User: What surface of the target does this nanobody cover?

The target is a DUF1150 domain-containing protein from Pseudomonadota: MLNDENTPRFDAEPIVYIRHLGADEVQDLVPANALEGIGRPEDLFIVSSADGQQLAIVEGRDAAFAAARLHDLTPVSVH

The starting nanobody is: DVQLVESGGGLVQPGGSLRLSCAASESIFIYAIMAWYRQGPGEQRELVAVISIGGSTTYADSVKGRFTISRDNAKNMVYLLMSNLRPEDTAVYYCNRRFMRPWGQGTQVTVSS

Co-folded model of the target and the binder:
Amino acid sequence: MLNDENTPRFDAEPIVYIRHLGADEVQDLVPANALEGIGRPEDLFIVSSADGQQLAIVEGRDAAFAAARLHDLTPVSVH
Amino acid sequence: DVQLVESGGGLVQPGGSLRLSCAASESIFIYAIMAWYRQGPGEQRELVAVISIGGSTTYADSVKGRFTISRDNAKNMVYLLMSNLRPEDTAVYYCNRRFMRPWGQGTQVTVSS
Repeated sequence: MLNDENTPRFDAEPIVYIRHLGADEVQDLVPANALEGIGRPEDLFIVSSADGQQLAIVEGRDAAFAAARLHDLTPVSVH
Repeated sequence: DVQLVESGGGLVQPGGSLRLSCAASESIFIYAIMAWYRQGPGEQRELVAVISIGGSTTYADSVKGRFTISRDNAKNMVYLLMSNLRPEDTAVYYCNRRFMRPWGQGTQVTVSS
């Protein structure tokens, strides 16, 4: 049996994880001027890479999933 | 359509400075990690600098101490200040959200005496 070449290959775009931001995290991560004009600041979600790098913040869970797919990423929910 | 616009490139002498700008005029992210990349003649695109959501910065070894990435969140702009430029810095420079597509058109930087 040869090495990893016989493992089913995964050709999908990079997986990203989407989770809700708590109020303390919003204060730590989001500049105050980025919160201007947001309808529901309690409804922010973070998109993170598989190795845990924080990539982006979006208002709304469905919007976060749509945003990831628009940029050729494969979103999954966590937490 | 992609709404990433790089600008500020040009012809500069060795030892000179340039500031590149990146405007993301349309984005569904309210805040994102941002990066500068470059692609020299016949080369693959390489990562140059990253500014994280938390504000920390990282740089490729070849540009450390000479390049500075920064952002102005009020203007939704990202900058790359390039100092002490060398001929090997000649490339098309691109900004993007890390790991994401599509790419903008880039801005050409040419360092030549």

Advisor: It covers an exposed strand and its largely hydrophobic surroundings. The backbone of the binder's CDR1 hydrogen-bonds to target strand residues L55 and I57. On one flank lie the target's L29, P31 and I38, and on the other a helix bearing A67 and H71. CDR2 adds packing, while CDR3 reaches the target's Q53, L55 and H71. Numbering is sequential along each chain, not an antibody scheme. All structures and binding effects here are computed, not measured.

User: Would F29W+Y31L+R101N in the binder disrupt binding?

Advisor: Yes, binding is predicted to suffer. Binder W29 keeps the phenylalanine's contacts and adds a hydrogen bond to target H71. Binder L31 and N101 retain their backbone bonds, but L31 loses the tyrosine's packing against target P31. That loss may matter, though no substitution is isolated. The starting design remains the parent sequence.

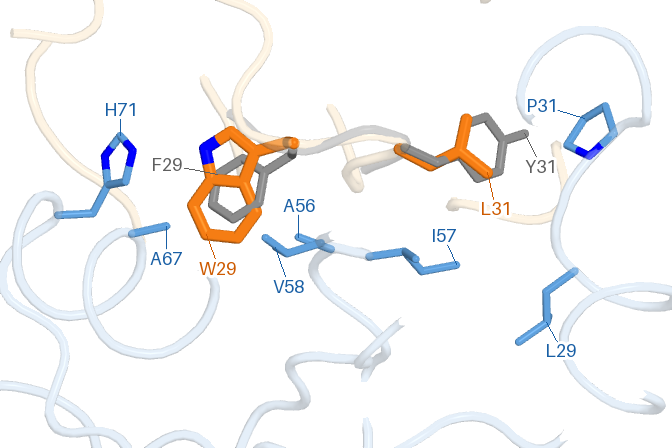
F29W and Y31L near target P31, I57 and H71, with old side chains gray, new ones orange and target residues blue. Here and below, any dashes link polar atoms that lie close in one sampled model; some don't hold up in repeat predictions, and the text doesn't count them.

User: Could I33Y weaken the interaction?

Advisor: Yes, it likely weakens it. Binder I33 in CDR1 touches target Q53 and L55 and forms a backbone bond with L55. With tyrosine, the predicted placement is unreliable, perhaps because a rigid ring fits poorly so near the strand.

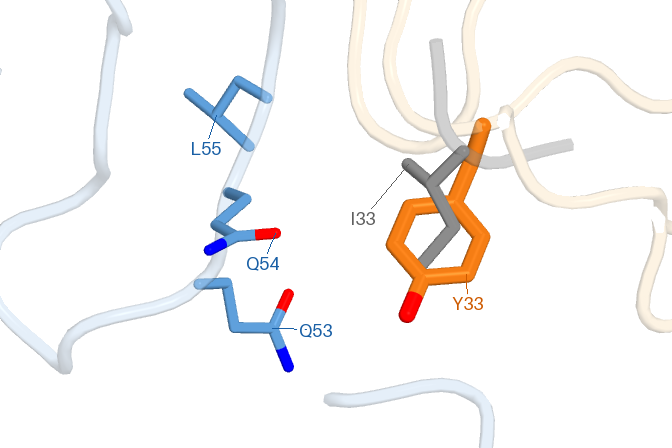
I33Y beside target Q53, Q54 and L55.

User: Would the R98L mutant bind better or worse than the parent sequence?

Advisor: Much worse, by prediction. Binder R98 in CDR3 hydrogen-bonds to target Q53. Leucine has no polar side-chain group to replace it, which may explain why no dependable complex emerges.

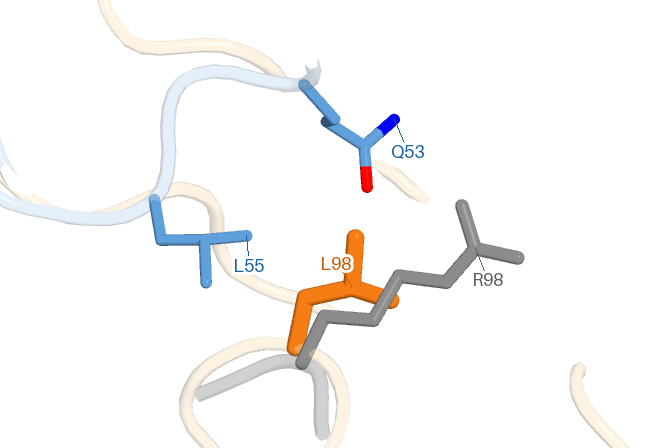
R98L near target Q53 and L55, overlaid on the parent's pose.

User: Would I28F+I30S+Y31R disrupt binding?

Advisor: Yes, severe disruption is predicted, with no settled pose. In the parent, binder I28 touches target A67, binder I30 nestles against target I38, L44 and I57, and binder Y31 meets target P31. Serine and arginine bring polarity to hydrophobic contacts, a plausible cost that cannot be separated from the added bulk at 28.

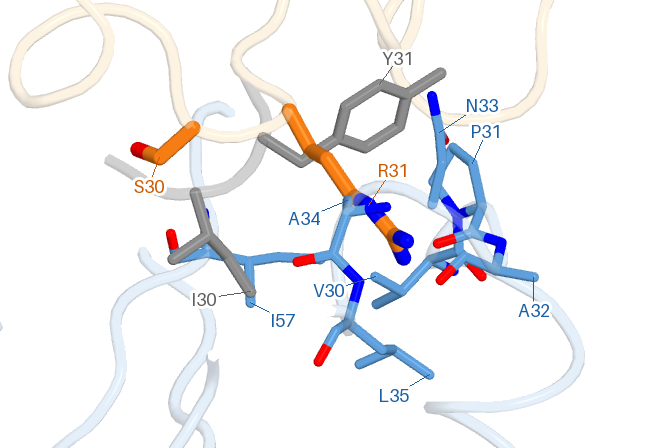
I30S and Y31R near target P31, A34 and I57, overlaid on the parent's pose.

User: Could F29Y+I53L+R97Y weaken the interaction?

Advisor: Yes, it likely weakens it greatly, and the docking becomes uncertain. Binder F29 lies between the target's strand and helix, while binder I53 in CDR2 touches target L29 and Q54 through I57. Binder R97 has no stable contact. An added hydroxyl or shifted branch could upset the fit, but the cause is unresolved.

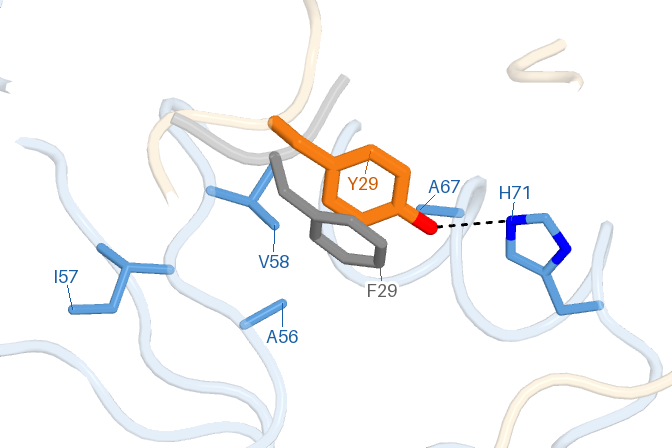
F29Y among target A56, V58, A67 and H71.

User: Would I28A+Y31Q+R98N bind better or worse than the parent sequence?

Advisor: Far worse, according to the prediction, which finds no convincing arrangement. Binder side chains that reach target A67, P31 and Q53 all shrink. Asparagine can still hydrogen-bond, but may fall short of the partner arginine reaches.

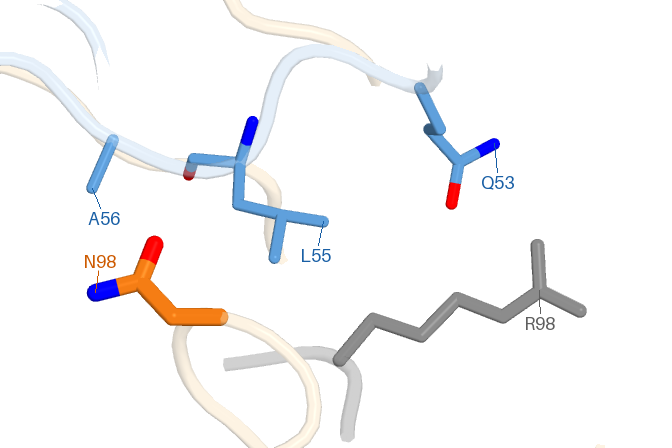
R98N near target Q53, L55 and A56, overlaid on the parent's pose.

User: Would I53Y disrupt binding?

Advisor: Yes, modelled binding deteriorates sharply. Binder I53 fits between target L29 and the strand. The tyrosine mutant has no reliable pose, suggesting too little room for a large ring.

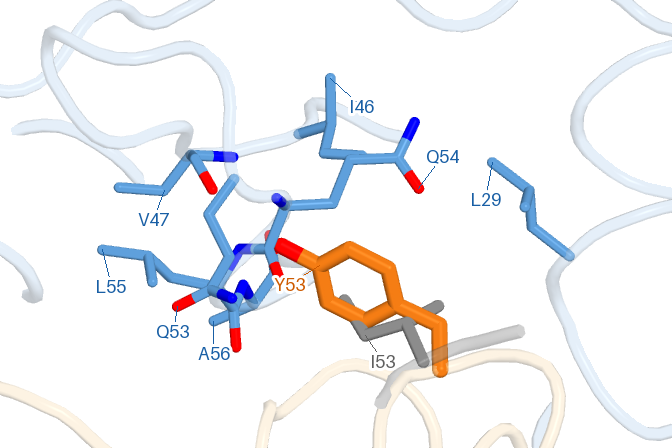
I53Y near target L29, Q54 and A56, overlaid on the parent's pose.

User: Could F29A weaken the interaction?

Advisor: Yes, a large loss is expected. The binder's F29 ring bridges target A56 and V58 on the strand and A67 and H71 on the helix. Alanine's methyl group probably leaves that space unfilled, and the complex is no longer well defined.

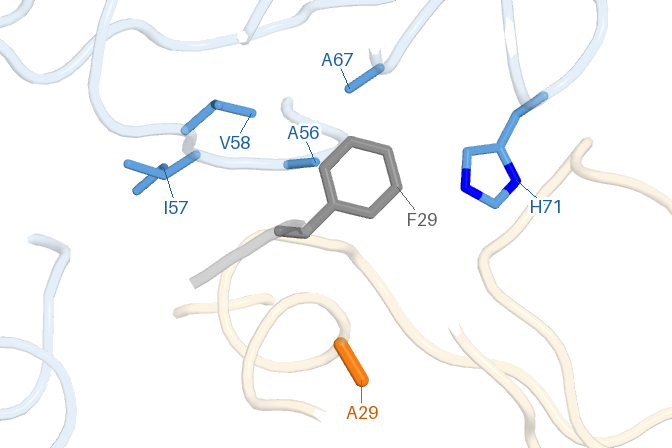
F29A near target A56, V58, A67 and H71, overlaid on the parent's pose.

User: Would Y31N bind better or worse than the parent sequence?

Advisor: It is predicted to bind much worse, with its position in doubt. Binder Y31 rests against target P31 and makes a backbone bond to target I57. Asparagine's polar amide may suit these nonpolar neighbors poorly.

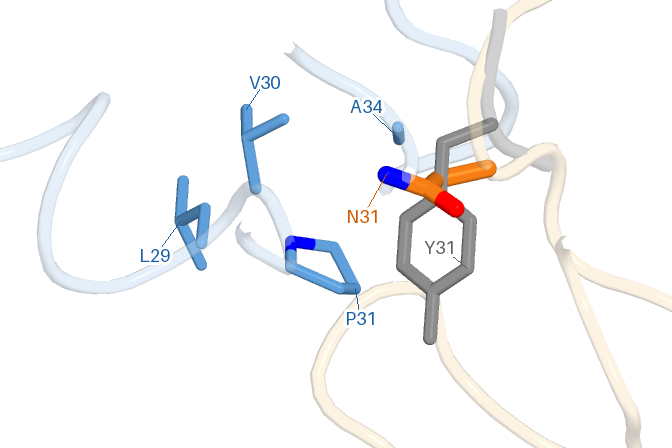
Y31N beside target L29, P31 and A34.

User: Would I30H+I53L+R97K disrupt binding?

Advisor: Yes, heavily, in a prediction that yields no trustworthy pose. Histidine puts a polar ring where binder I30 meets target I38, L44 and I57. Leucine reshapes binder 53 beside the strand, while lysine keeps the charge at 97. The histidine is one suspect, but I53L also appears in an earlier losing mutant.

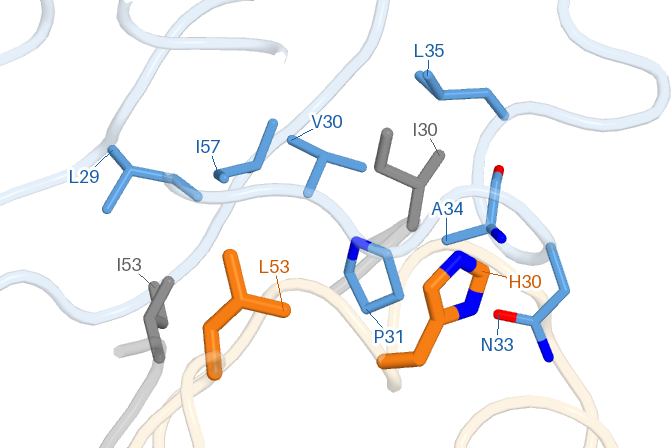
I30H and I53L near target L29, A34 and I57, overlaid on the parent's pose.

User: Could F29S weaken the interaction?

Advisor: Yes, it likely weakens it drastically, leaving the binder without a clear placement. Serine is small and polar, so it presumably cannot replace the ring's packing against target V58 and A67.

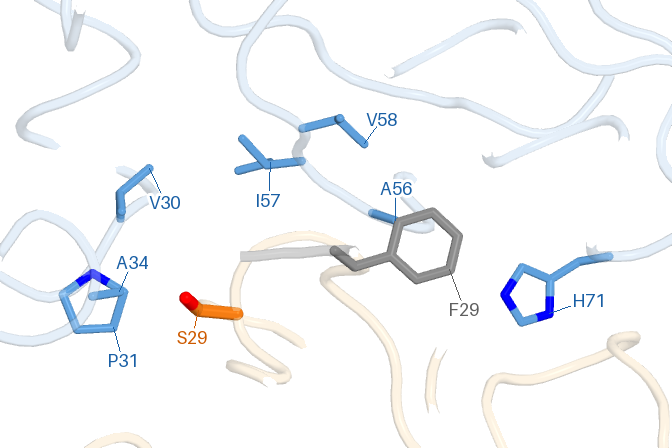
F29S near target A56, V58 and H71, overlaid on the parent's pose.

User: Would I33K+I53Y+F99H bind better or worse than the parent sequence?

Advisor: Far worse, as modelled, with no credible pose. Binder I33, I53 and CDR3's F99 all touch target L55, so that leucine's nonpolar partners become more polar together. I53Y is already very costly alone, which leaves the other effects unknown.

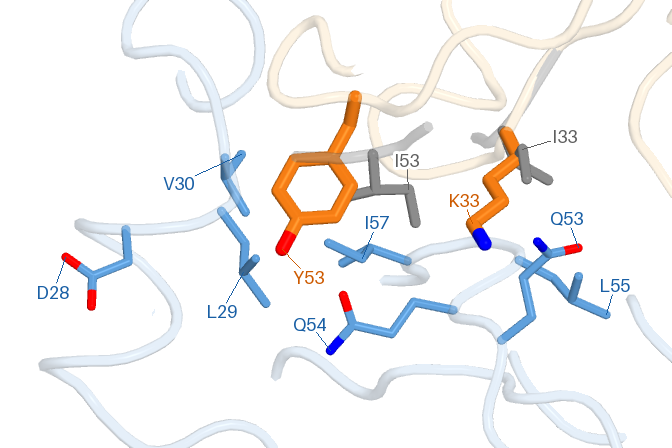
I53Y and I33K near target L29, Q53 and L55, overlaid on the parent's pose.

User: Would Y31F+R98N+R101K disrupt binding?

Advisor: Yes, the prediction shows a major setback and an uncertain complex. Binder 31 loses its hydroxyl near target P31, and binder 98 loses its long reach toward target Q53. Lysine at binder 101 could in principle keep the backbone bond to target H71. The individual costs remain entangled.

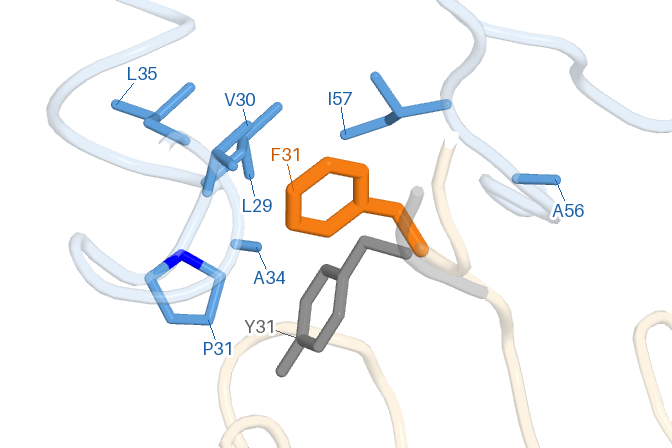
Y31F near target L29, P31 and I57, overlaid on the parent's pose.

User: Could I30M+I33L+R98K weaken the interaction?

Advisor: Yes, it likely weakens it a great deal, and no firm pose results. Binder 30 and 33, which bond to target I57 and L55, stay hydrophobic, and binder 98, near target Q53, stays positive. Preserving chemical class is apparently not enough, so shape may matter somewhere among them.

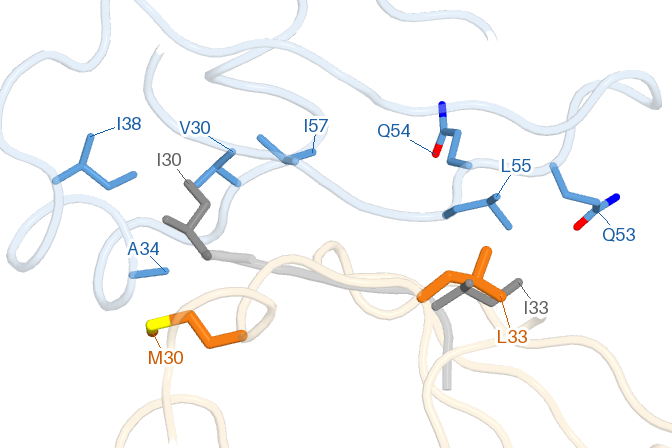
I30M and I33L near target I38, L55 and I57.

User: Would F29M bind better or worse than the parent sequence?

Advisor: Much worse is the prediction, and the placement is unreliable. Methionine is hydrophobic but flexible, without a flat face to lay against target A56, V58, A67 and H71. Together with the alanine and serine mutants, this suggests a need for a ring.

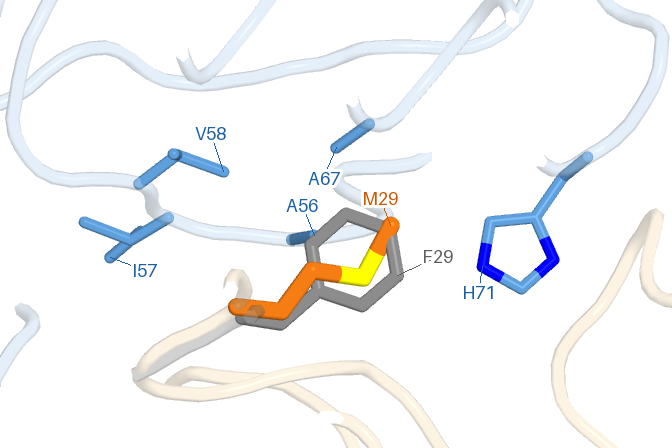
F29M among target A56, V58, A67 and H71.

User: Would Y31F alone disrupt binding?

Advisor: Yes, predicted binding falls steeply and the pose becomes doubtful. Only a hydroxyl is removed, and binder Y31 shows no side-chain hydrogen bond to the target, just packing against target P31 and its backbone bond. The contacts do not explain this result.

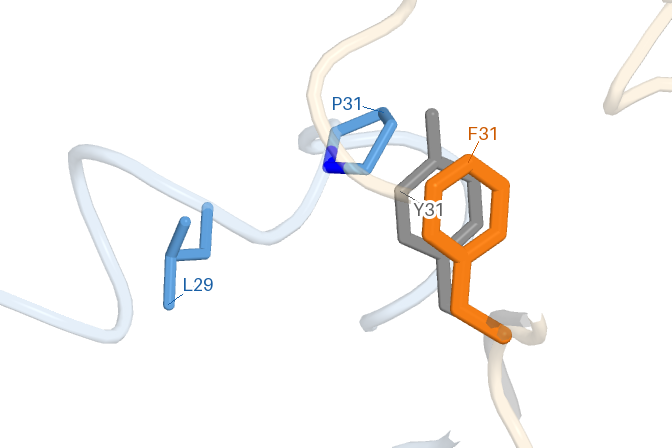
Y31F beside target L29 and P31.

User: Could Y31V weaken the interaction?

Advisor: Unlikely; it should strengthen it greatly. Binder V31 gives up target P31 and packs against target I57, keeping the backbone bond to it. Binder F99 gains contact with target Q53, while binder I53 loses target L55 and A56. Valine branches at its first side-chain carbon, which favors an extended backbone and may help the strand pairing. None of the other residues tried here shares that feature. This mutant becomes the parent sequence.

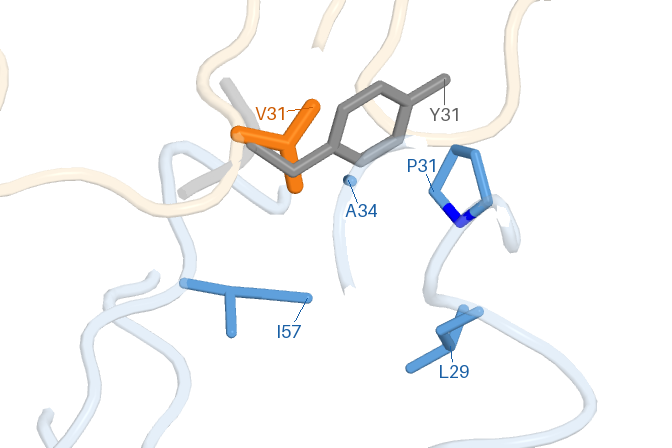
Y31V near target L29, P31, A34 and I57.

User: Would I28M+F29G+R101F bind better or worse than this parent sequence?

Advisor: Far worse, by prediction, with no secure pose. Phenylalanine removes binder R101's positive charge near target R9, a possible repulsion, and methionine alters binder 28 beside target A67. However, glycine deletes the binder's F29 ring, and the earlier single substitutions there make that the likeliest cause.

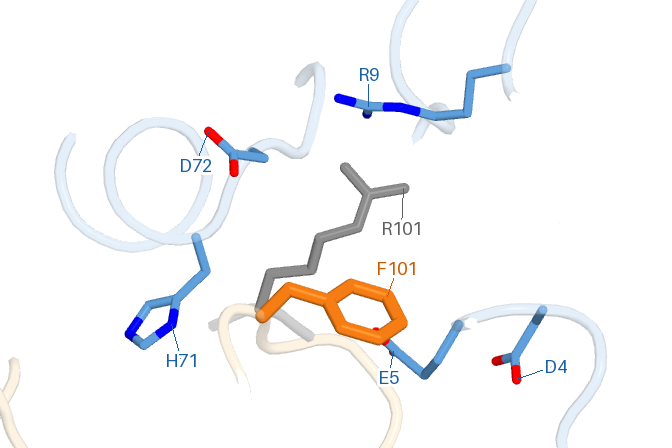
R101F near target R9, H71 and D72, overlaid on the parent's pose.

User: Would I30V+I33M+T58R disrupt binding?

Advisor: No, it is predicted to enhance binding. Binder V30 keeps the parent's contacts with target A34, I38, I57 and V58, and binder M33 still packs against target L55. Both backbone bonds persist. Position 58 in the binder's CDR2 has no lasting target contact as either threonine or arginine. The contacts do not reveal why it improves or which substitution helps, and all are carried forward.

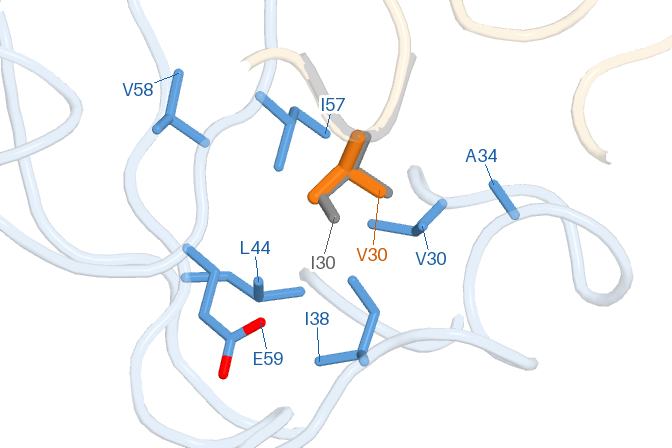
I30V among target A34, I38, I57 and V58.

User: Which design is best overall?

Advisor: The one carrying I30V+Y31V+I33M+T58R, which has a confidently modelled interface and is predicted to bind far better than the start.

Its sequence is: DVQLVESGGGLVQPGGSLRLSCAASESIFVVAMMAWYRQGPGEQRELVAVISIGGSTRYADSVKGRFTISRDNAKNMVYLLMSNLRPEDTAVYYCNRRFMRPWGQGTQVTVSS

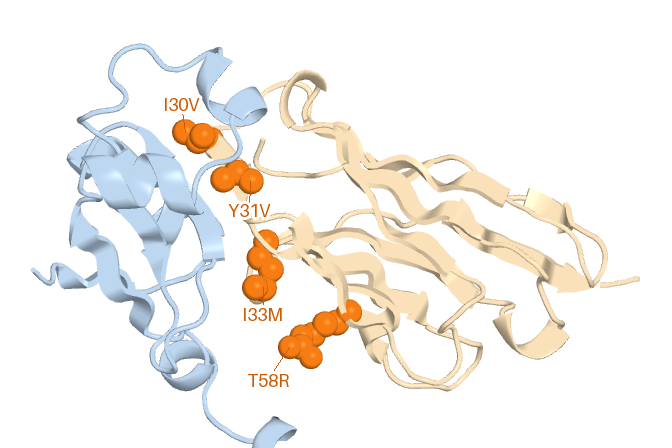
The whole final complex, with the target pale blue, the binder pale orange and side chains that differ from the start as orange spheres.

User: What does this target want from a binder?

Advisor: The predictions favor a CDR1 that pairs its backbone with target L55 and I57. On the binder, they favor compact, branched hydrophobic residues at 30 and 31, with valine at 31 giving the only isolated gain. They also favor phenylalanine at 29, between the target's strand and helix, methionine or isoleucine at 33, and isoleucine at 53.

Around that core, the best model places binder I28 against target A63 and A67, binder F99 against target Q53 and L55, and binder M100 against target H71 and L73. Binder R98 seems worth keeping, although it shows no steady target contact in that model.

The predictions argue against removing the ring at binder 29, placing tyrosine at 33 or 53, using asparagine or phenylalanine at 31, or putting leucine at 98. Even conservative substitutions can be costly here, so side-chain shape appears to matter alongside hydrophobicity.